# Nanobody substitutions at a loop-rich surface of a DUF6233 protein

The nanobody covers a surface made mostly of loops, with a short strand and a small part of a helix, on a DUF6233 domain-containing protein from Streptomyces. All structures and binding effects are predictions, not measurements, and may be mistaken.

Target sequence: MNDSSTSRLDMLHFARRIAVQQVEQIDRWIAAEERRETGQAREAASRPPDPDWLIEMGLGGRDPVYVHIGGCHMAGKRSRGVDRDQALRAVTEGIDACPHCRPDTELRVLD

Starting nanobody: EVQLQESGGGLVQAGGSLRLSCAASGRTSAISEMGWFRQAPGKEREFVAEIRFRGGRIYYADSVKGRFTISRDNAKNTVYLQMNSLKPEDTAVYYCAATLPDSPDIIYWGQGTQVTVSS

Numbering runs sequentially along each chain rather than by an antibody scheme. All substitutions are in the binder, and each variant is compared with the reference, the best design so far.

## 1. R52→V

R52 lies in CDR2 and has no assignable contacts, because the starting design has no reliable pose. Valine is expected to enhance affinity and is carried forward. A defined complex emerges, with V52 against target V65 and Y66. This hydrophobic strand probably suits a compact nonpolar side chain better than a long, charged one.

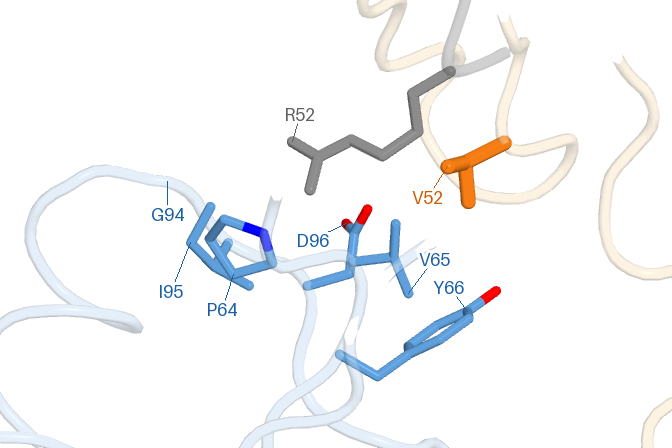
R52→V near target V65 and Y66, with the old side chain gray, the new one orange and target residues blue. Throughout, dashed lines are the polar contacts of just the one model drawn; a bond that most other predictions lack is treated as absent in the text.

## 2. G35→V

G35 in CDR1 grazes target L59. The substitution is expected to reduce affinity greatly. No dependable pose remains, perhaps because a branched side chain crowds the leucine.

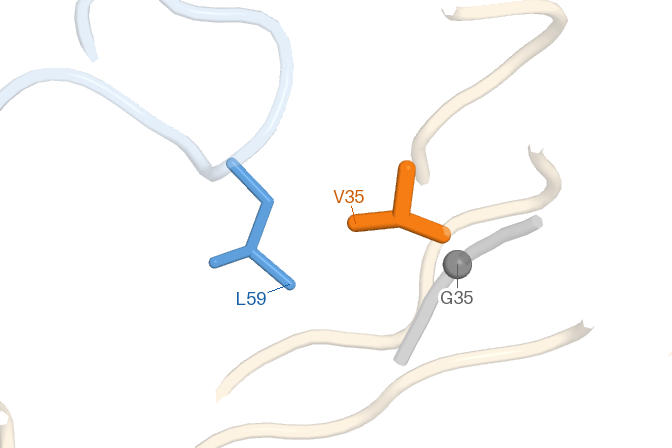
G35→V beside target L59.

## 3. S32→A

S32 in CDR1 has no persistent target contact. Affinity is expected to stay about the same, so serine is retained. Alanine likewise finds no steady partner, suggesting that the hydroxyl matters little here. Elsewhere, binder D62 gains a salt bridge to target R62.

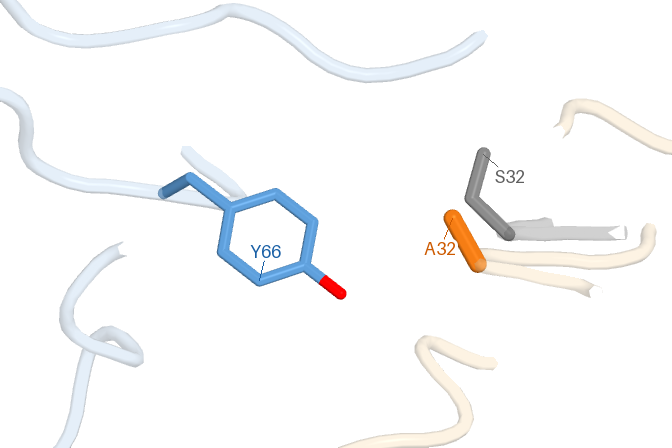
S32→A near target Y66.

## 4. G35→P

Proline replaces the glycine that lightly touches target L59. This is expected to reduce affinity sharply. The binder no longer docks convincingly; the ring may take up needed space or distort the backbone.

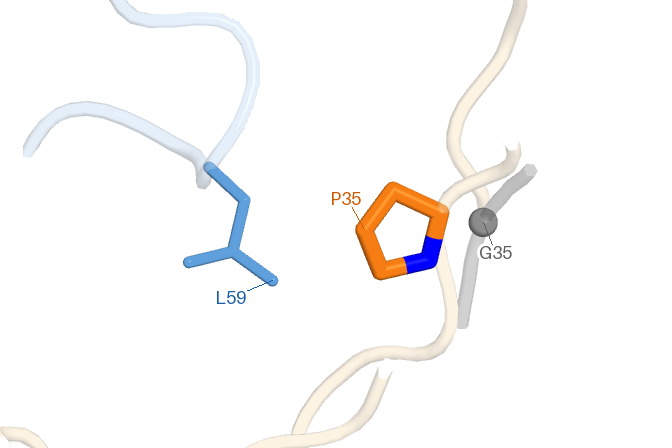
G35→P beside target L59.

## 5. E33→T

E33 in CDR1 rests on target L59 and forms a salt bridge with R78, but also lies near the target's acidic E56. Threonine is expected to enhance affinity and joins the reference. T33 only brushes L59, while binder T99 now meets that leucine and the backbone of binder P104 hydrogen-bonds to R78. These gains and relief of charge repulsion plausibly outweigh the lost salt bridge.

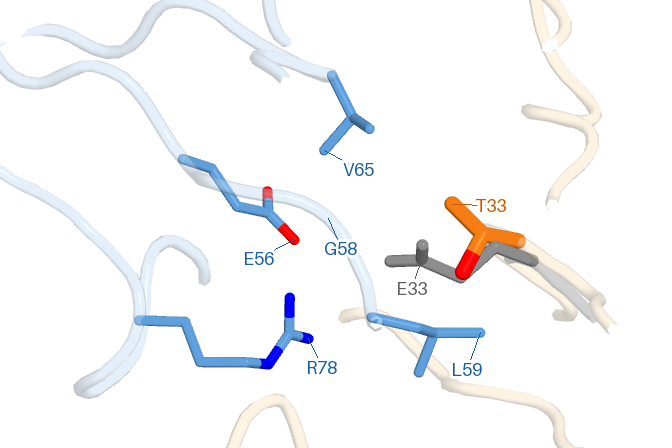
E33→T among target E56, L59 and R78.

## 6. R54→L, Y59→R, A97→M, D105→Q

In CDR2, R54 contacts target Y66, D96 and P99, while Y59 covers target D63 and P64 and hydrogen-bonds to the P64 backbone. In CDR3, A97 grazes target L59, and D105 lies against target G76 and K77, bonding to the K77 backbone. Together, the substitutions are expected to reduce affinity greatly. The pose becomes uncertain, possibly because two backbone bonds are disturbed at once, but no single change can be blamed.

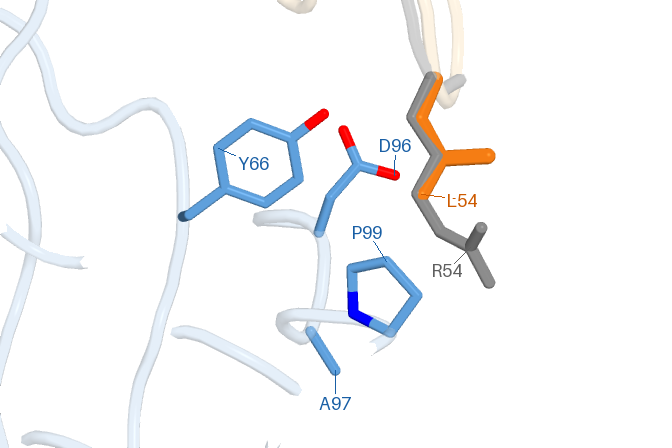
R54→L overlaid on the reference pose, near target Y66, D96 and P99.

## 7. T99→Y

T99 in CDR3 sits against target L59. Tyrosine is expected to reduce affinity severely. The model yields no reliable complex, suggesting that the ring is too large for this site.

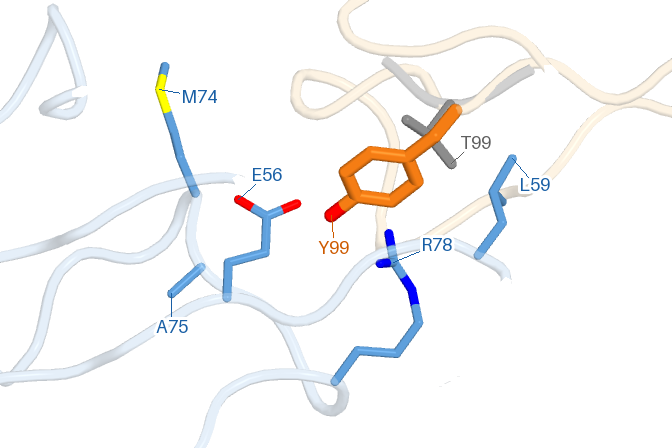
T99→Y overlaid on the reference pose, near target L59, M74 and R78.

## 8. G35→H

Histidine takes the place of G35, at the edge of target L59. The variant is expected to reduce affinity greatly. As with valine and proline, docking becomes uncertain, consistent with limited room beside the leucine.

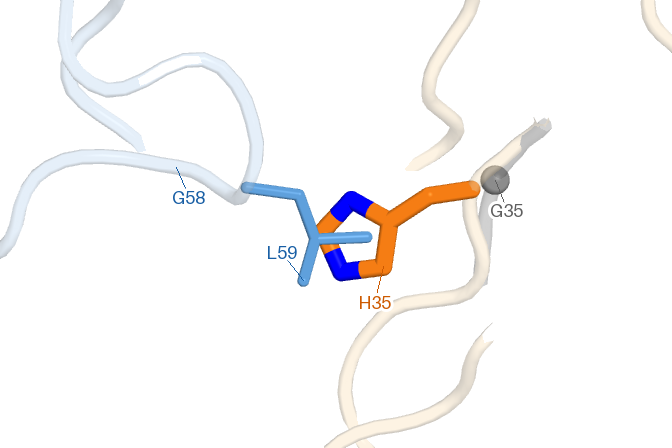
G35→H overlaid on the reference pose, beside target G58 and L59.

## 9. D105→S

D105 contacts target G76 and K77 and hydrogen-bonds to the latter's backbone. Serine alone is expected to reduce affinity steeply. No trustworthy pose survives, so a short, neutral side chain probably cannot reproduce aspartate's hold on this loop.

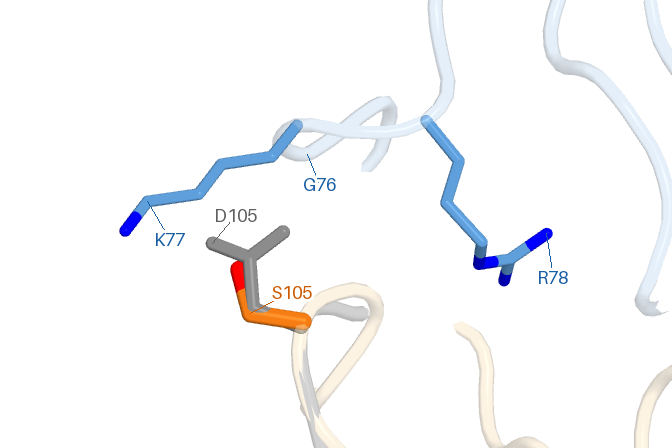
D105→S beside target G76, K77 and R78.

## 10. E50→L

E50 in CDR2 lies along target G58 and L59 and hydrogen-bonds to the L59 backbone. Leucine is expected to reduce affinity greatly. The binder loses its defined placement, plausibly because a hydrocarbon side chain cannot supply that polar interaction.

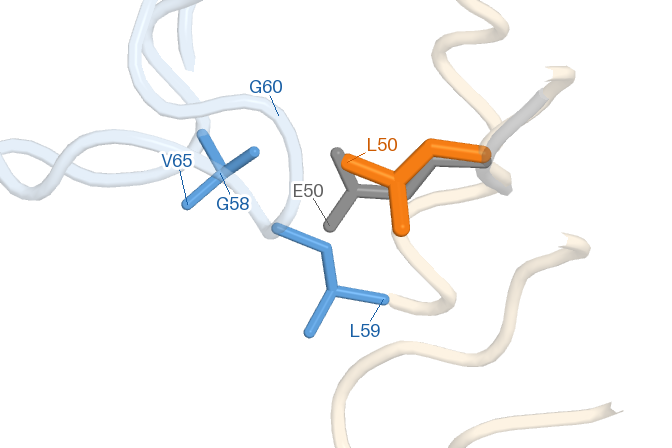
E50→L overlaid on the reference pose, beside target G58, L59 and G60.

## 11. S32→Q, T33→N, R54→K, P101→T

S32, T33 and the CDR3 residue P101 lightly touch target Y66, L59 and M74, respectively, and R54 contacts target Y66, D96 and P99. The combination is expected to reduce affinity.

Q32 hydrogen-bonds to target E56 and meets Y66, N33 rests on L59, and T101 still grazes M74. K54 keeps Y66 and D96 but trades P99 for a bond to the target A97 backbone. These mostly added contacts do not explain the decline.

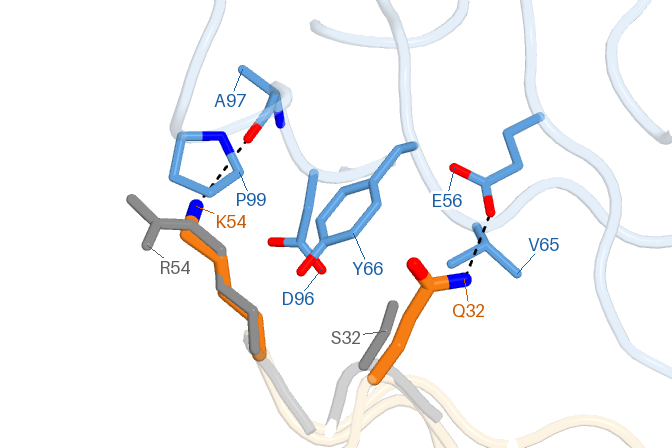
R54→K and S32→Q near target E56, Y66, D96 and A97.

## 12. V52→T, R54→K, Y59→F, I107→N

V52 contacts target V65 and Y66, R54 spans target Y66, D96 and P99, and Y59 lies on target D63 and P64. I107 in CDR3 touches target L59. This set is expected to reduce affinity sharply, and no clear pose remains. Two hydrophobic contacts turn polar and the tyrosine hydroxyl that can bond to the P64 backbone disappears, any of which could contribute.

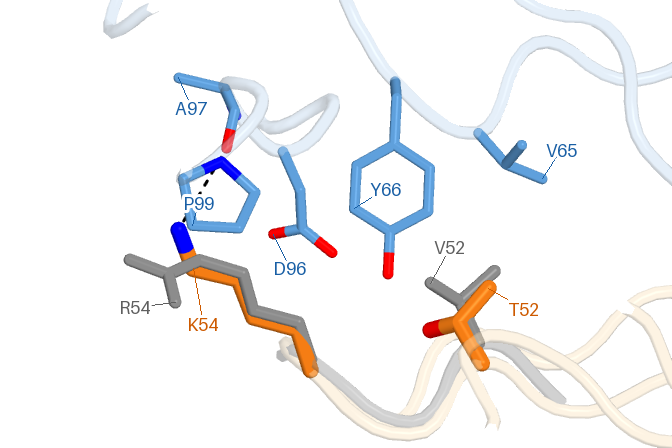
R54→K and V52→T near target V65, Y66 and D96.

## 13. E50→Q

An amide replaces the carboxylate of E50, which contacts target G58 and L59. The change is expected to reduce affinity greatly. Yet Q50 keeps both contacts and the bond to the L59 backbone, and binder T33 gains packing against L59. The contacts leave the loss unexplained, although the leucine and glutamine results both suggest that the negative charge matters.

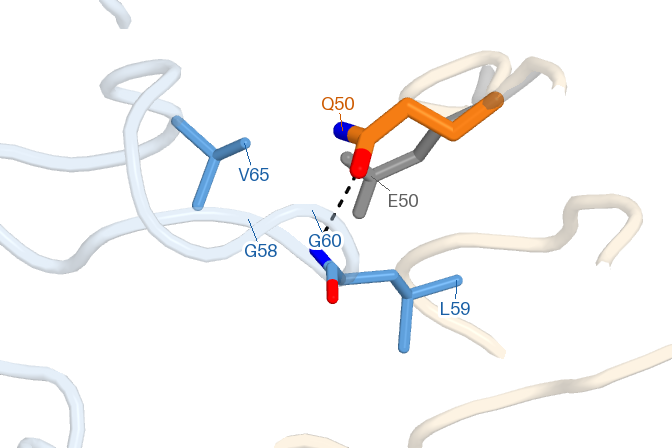
E50→Q beside target G58, L59 and G60.

## 14. T33→Y, E50→D, G55→S, T99→A

T33 grazes target L59, E50 and T99 lie against it, and G55 in CDR2 brushes target D96. The variant is expected to leave affinity essentially unchanged and is not adopted.

Y33 hydrogen-bonds to target E56 and R78 and also covers G58, L59 and V65, while S55 bonds to D96. D50 keeps the L59 backbone bond but sits near the target's like-charged D63, and A99 only skims L59 and R78. Binder R54 loses target Y66, and binder R57 and Y59 lose their bonds to the target G94 and P64 backbones. Gains and losses may cancel.

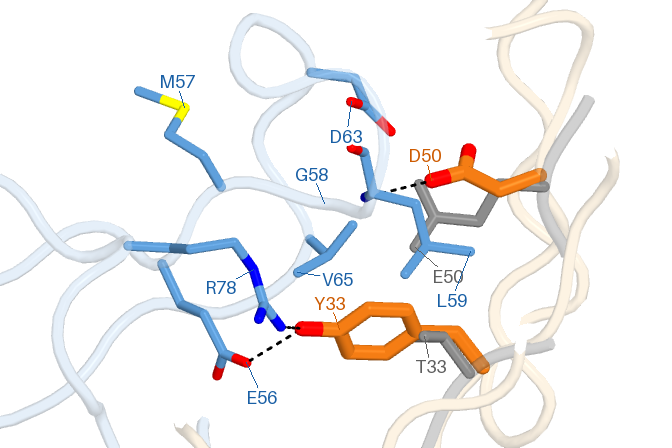
T33→Y and E50→D among target E56, L59, D63 and R78.

## 15. G55→R, P101→F

G55 and P101 make only glancing contact with target D96 and M74, respectively. The pair is expected to enhance affinity, and both are carried forward. R55 forms a salt bridge with D96 and hydrogen-bonds to the target G94 backbone, while F101 settles against target Y66 and P99. Charge pairing and aromatic packing could each help, but their shares are not separated.

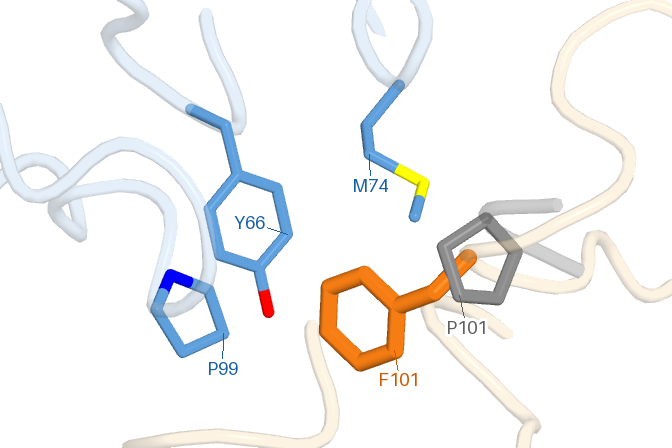
P101→F near target Y66, M74 and P99.

## 16. G35→I, Y59→W

G35 borders target L59, and binder Y59 covers target D63 and P64, bonding to the P64 backbone. These substitutions are expected to reduce affinity. W59 preserves the tyrosine's contacts, I35 packs against L59, and binder R57 gains contact with target G94. However, binder E50 loses its packing on L59 and lies near target D63. Bulk at position 35 can apparently be accommodated in this setting, perhaps at the cost of disturbing E50.

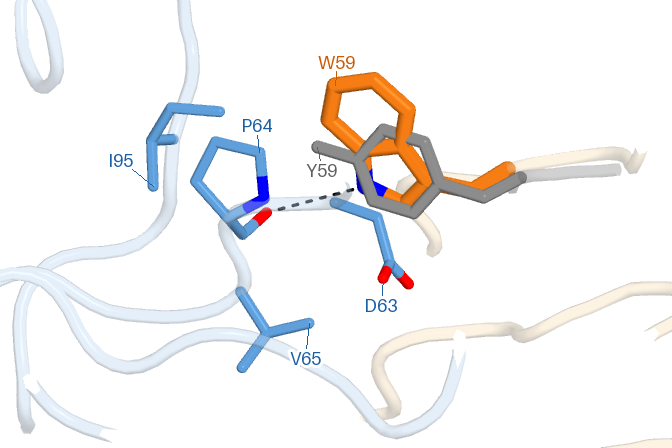
Y59→W beside target D63, P64 and V65.

## 17. S32→A, R54→L, T99→V, I106→V

S32 grazes target Y66, R54 contacts target Y66, D96 and P99, and T99 meets target L59. I106 in CDR3 has no lasting target contact. The combination is expected to enhance affinity and becomes the reference.

A32 packs against Y66 and hydrogen-bonds to it through the binder backbone. L54 retains Y66 and D96, V99 stays on L59, and V106 remains unengaged. A better match between nonpolar surfaces is a plausible reason, though no single substitution can be credited; S32→A alone is neutral in an earlier reference.

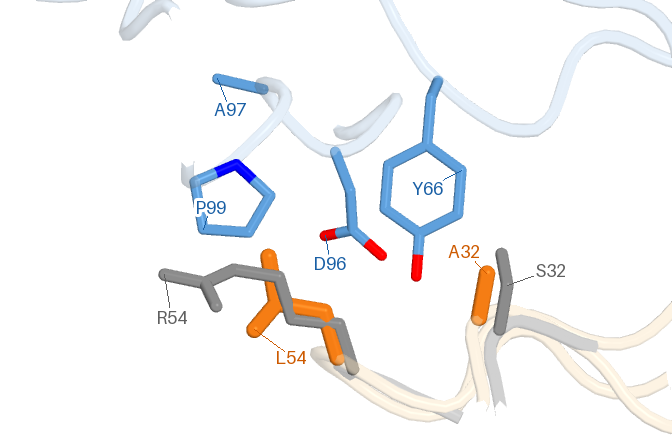
R54→L and S32→A near target Y66, D96 and P99.

## 18. V52→I, Y59→G, D102→E, P104→R

V52 contacts target V65 and Y66, and Y59 spans target D63 to V65. In CDR3, D102 brushes target M74, while P104 covers target M74 to G76 and bonds to R78 through its own backbone. The variant is expected to reduce affinity greatly.

I52 and E102 keep the earlier contacts, but G59 retains only a trace of contact with D63. R104 keeps the R78 bond and exchanges its loop packing for target Y66 and a salt bridge with E56. Binder A32 also loses Y66, and binder E50 nears D63. The new salt bridge probably cannot offset the lost tyrosine and proline contacts.

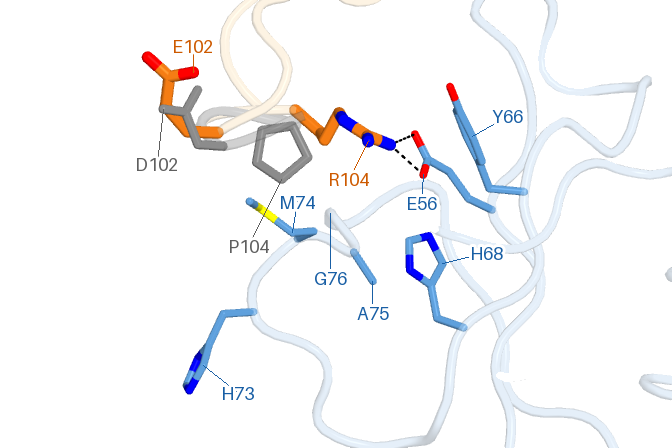
P104→R and D102→E near target E56, Y66 and M74.

## The final design and the target's preferences

Variant 17 is the best overall, with a confidently modelled interface and much higher predicted affinity than the start. It carries S32→A, E33→T, R52→V, R54→L, G55→R, T99→V, P101→F and I106→V.

Final sequence: EVQLQESGGGLVQAGGSLRLSCAASGRTSAIATMGWFRQAPGKEREFVAEIVFLRGRIYYADSVKGRFTISRDNAKNTVYLQMNSLKPEDTAVYYCAAVLFDSPDVIYWGQGTQVTVSS

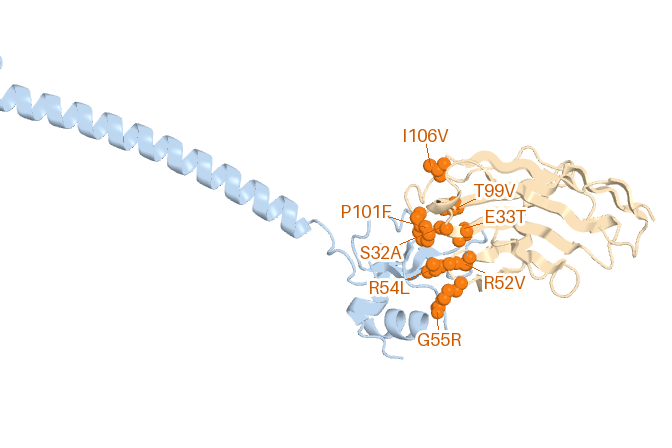
The final complex, with the target pale blue, the binder pale orange and side chains that differ from the start as orange spheres.

The predictions favor nonpolar packing at two sites. Target L59 is surrounded by binder F37, V99 and I107, with glycine preferred at position 35. The target's V65–Y66 strand takes compact side chains at binder positions 32, 33 and 52, with L54 and the aromatic F101 also covering Y66.

Around these sites, the favored polar contacts mostly reach the target backbone: acidic E50 to L59, aromatic Y59 to P64, acidic D105 to K77, and R57 to E93. Binder R55 supplies a positive charge for target D96, and P104 fits against the target's M74–G76 loop.

The predictions disfavor added bulk at binder position 35, tyrosine at 99, arginine at 52, glutamate at 33, and removal of the acid at 50 or 105. Extra contacts alone are not enough to raise predicted affinity.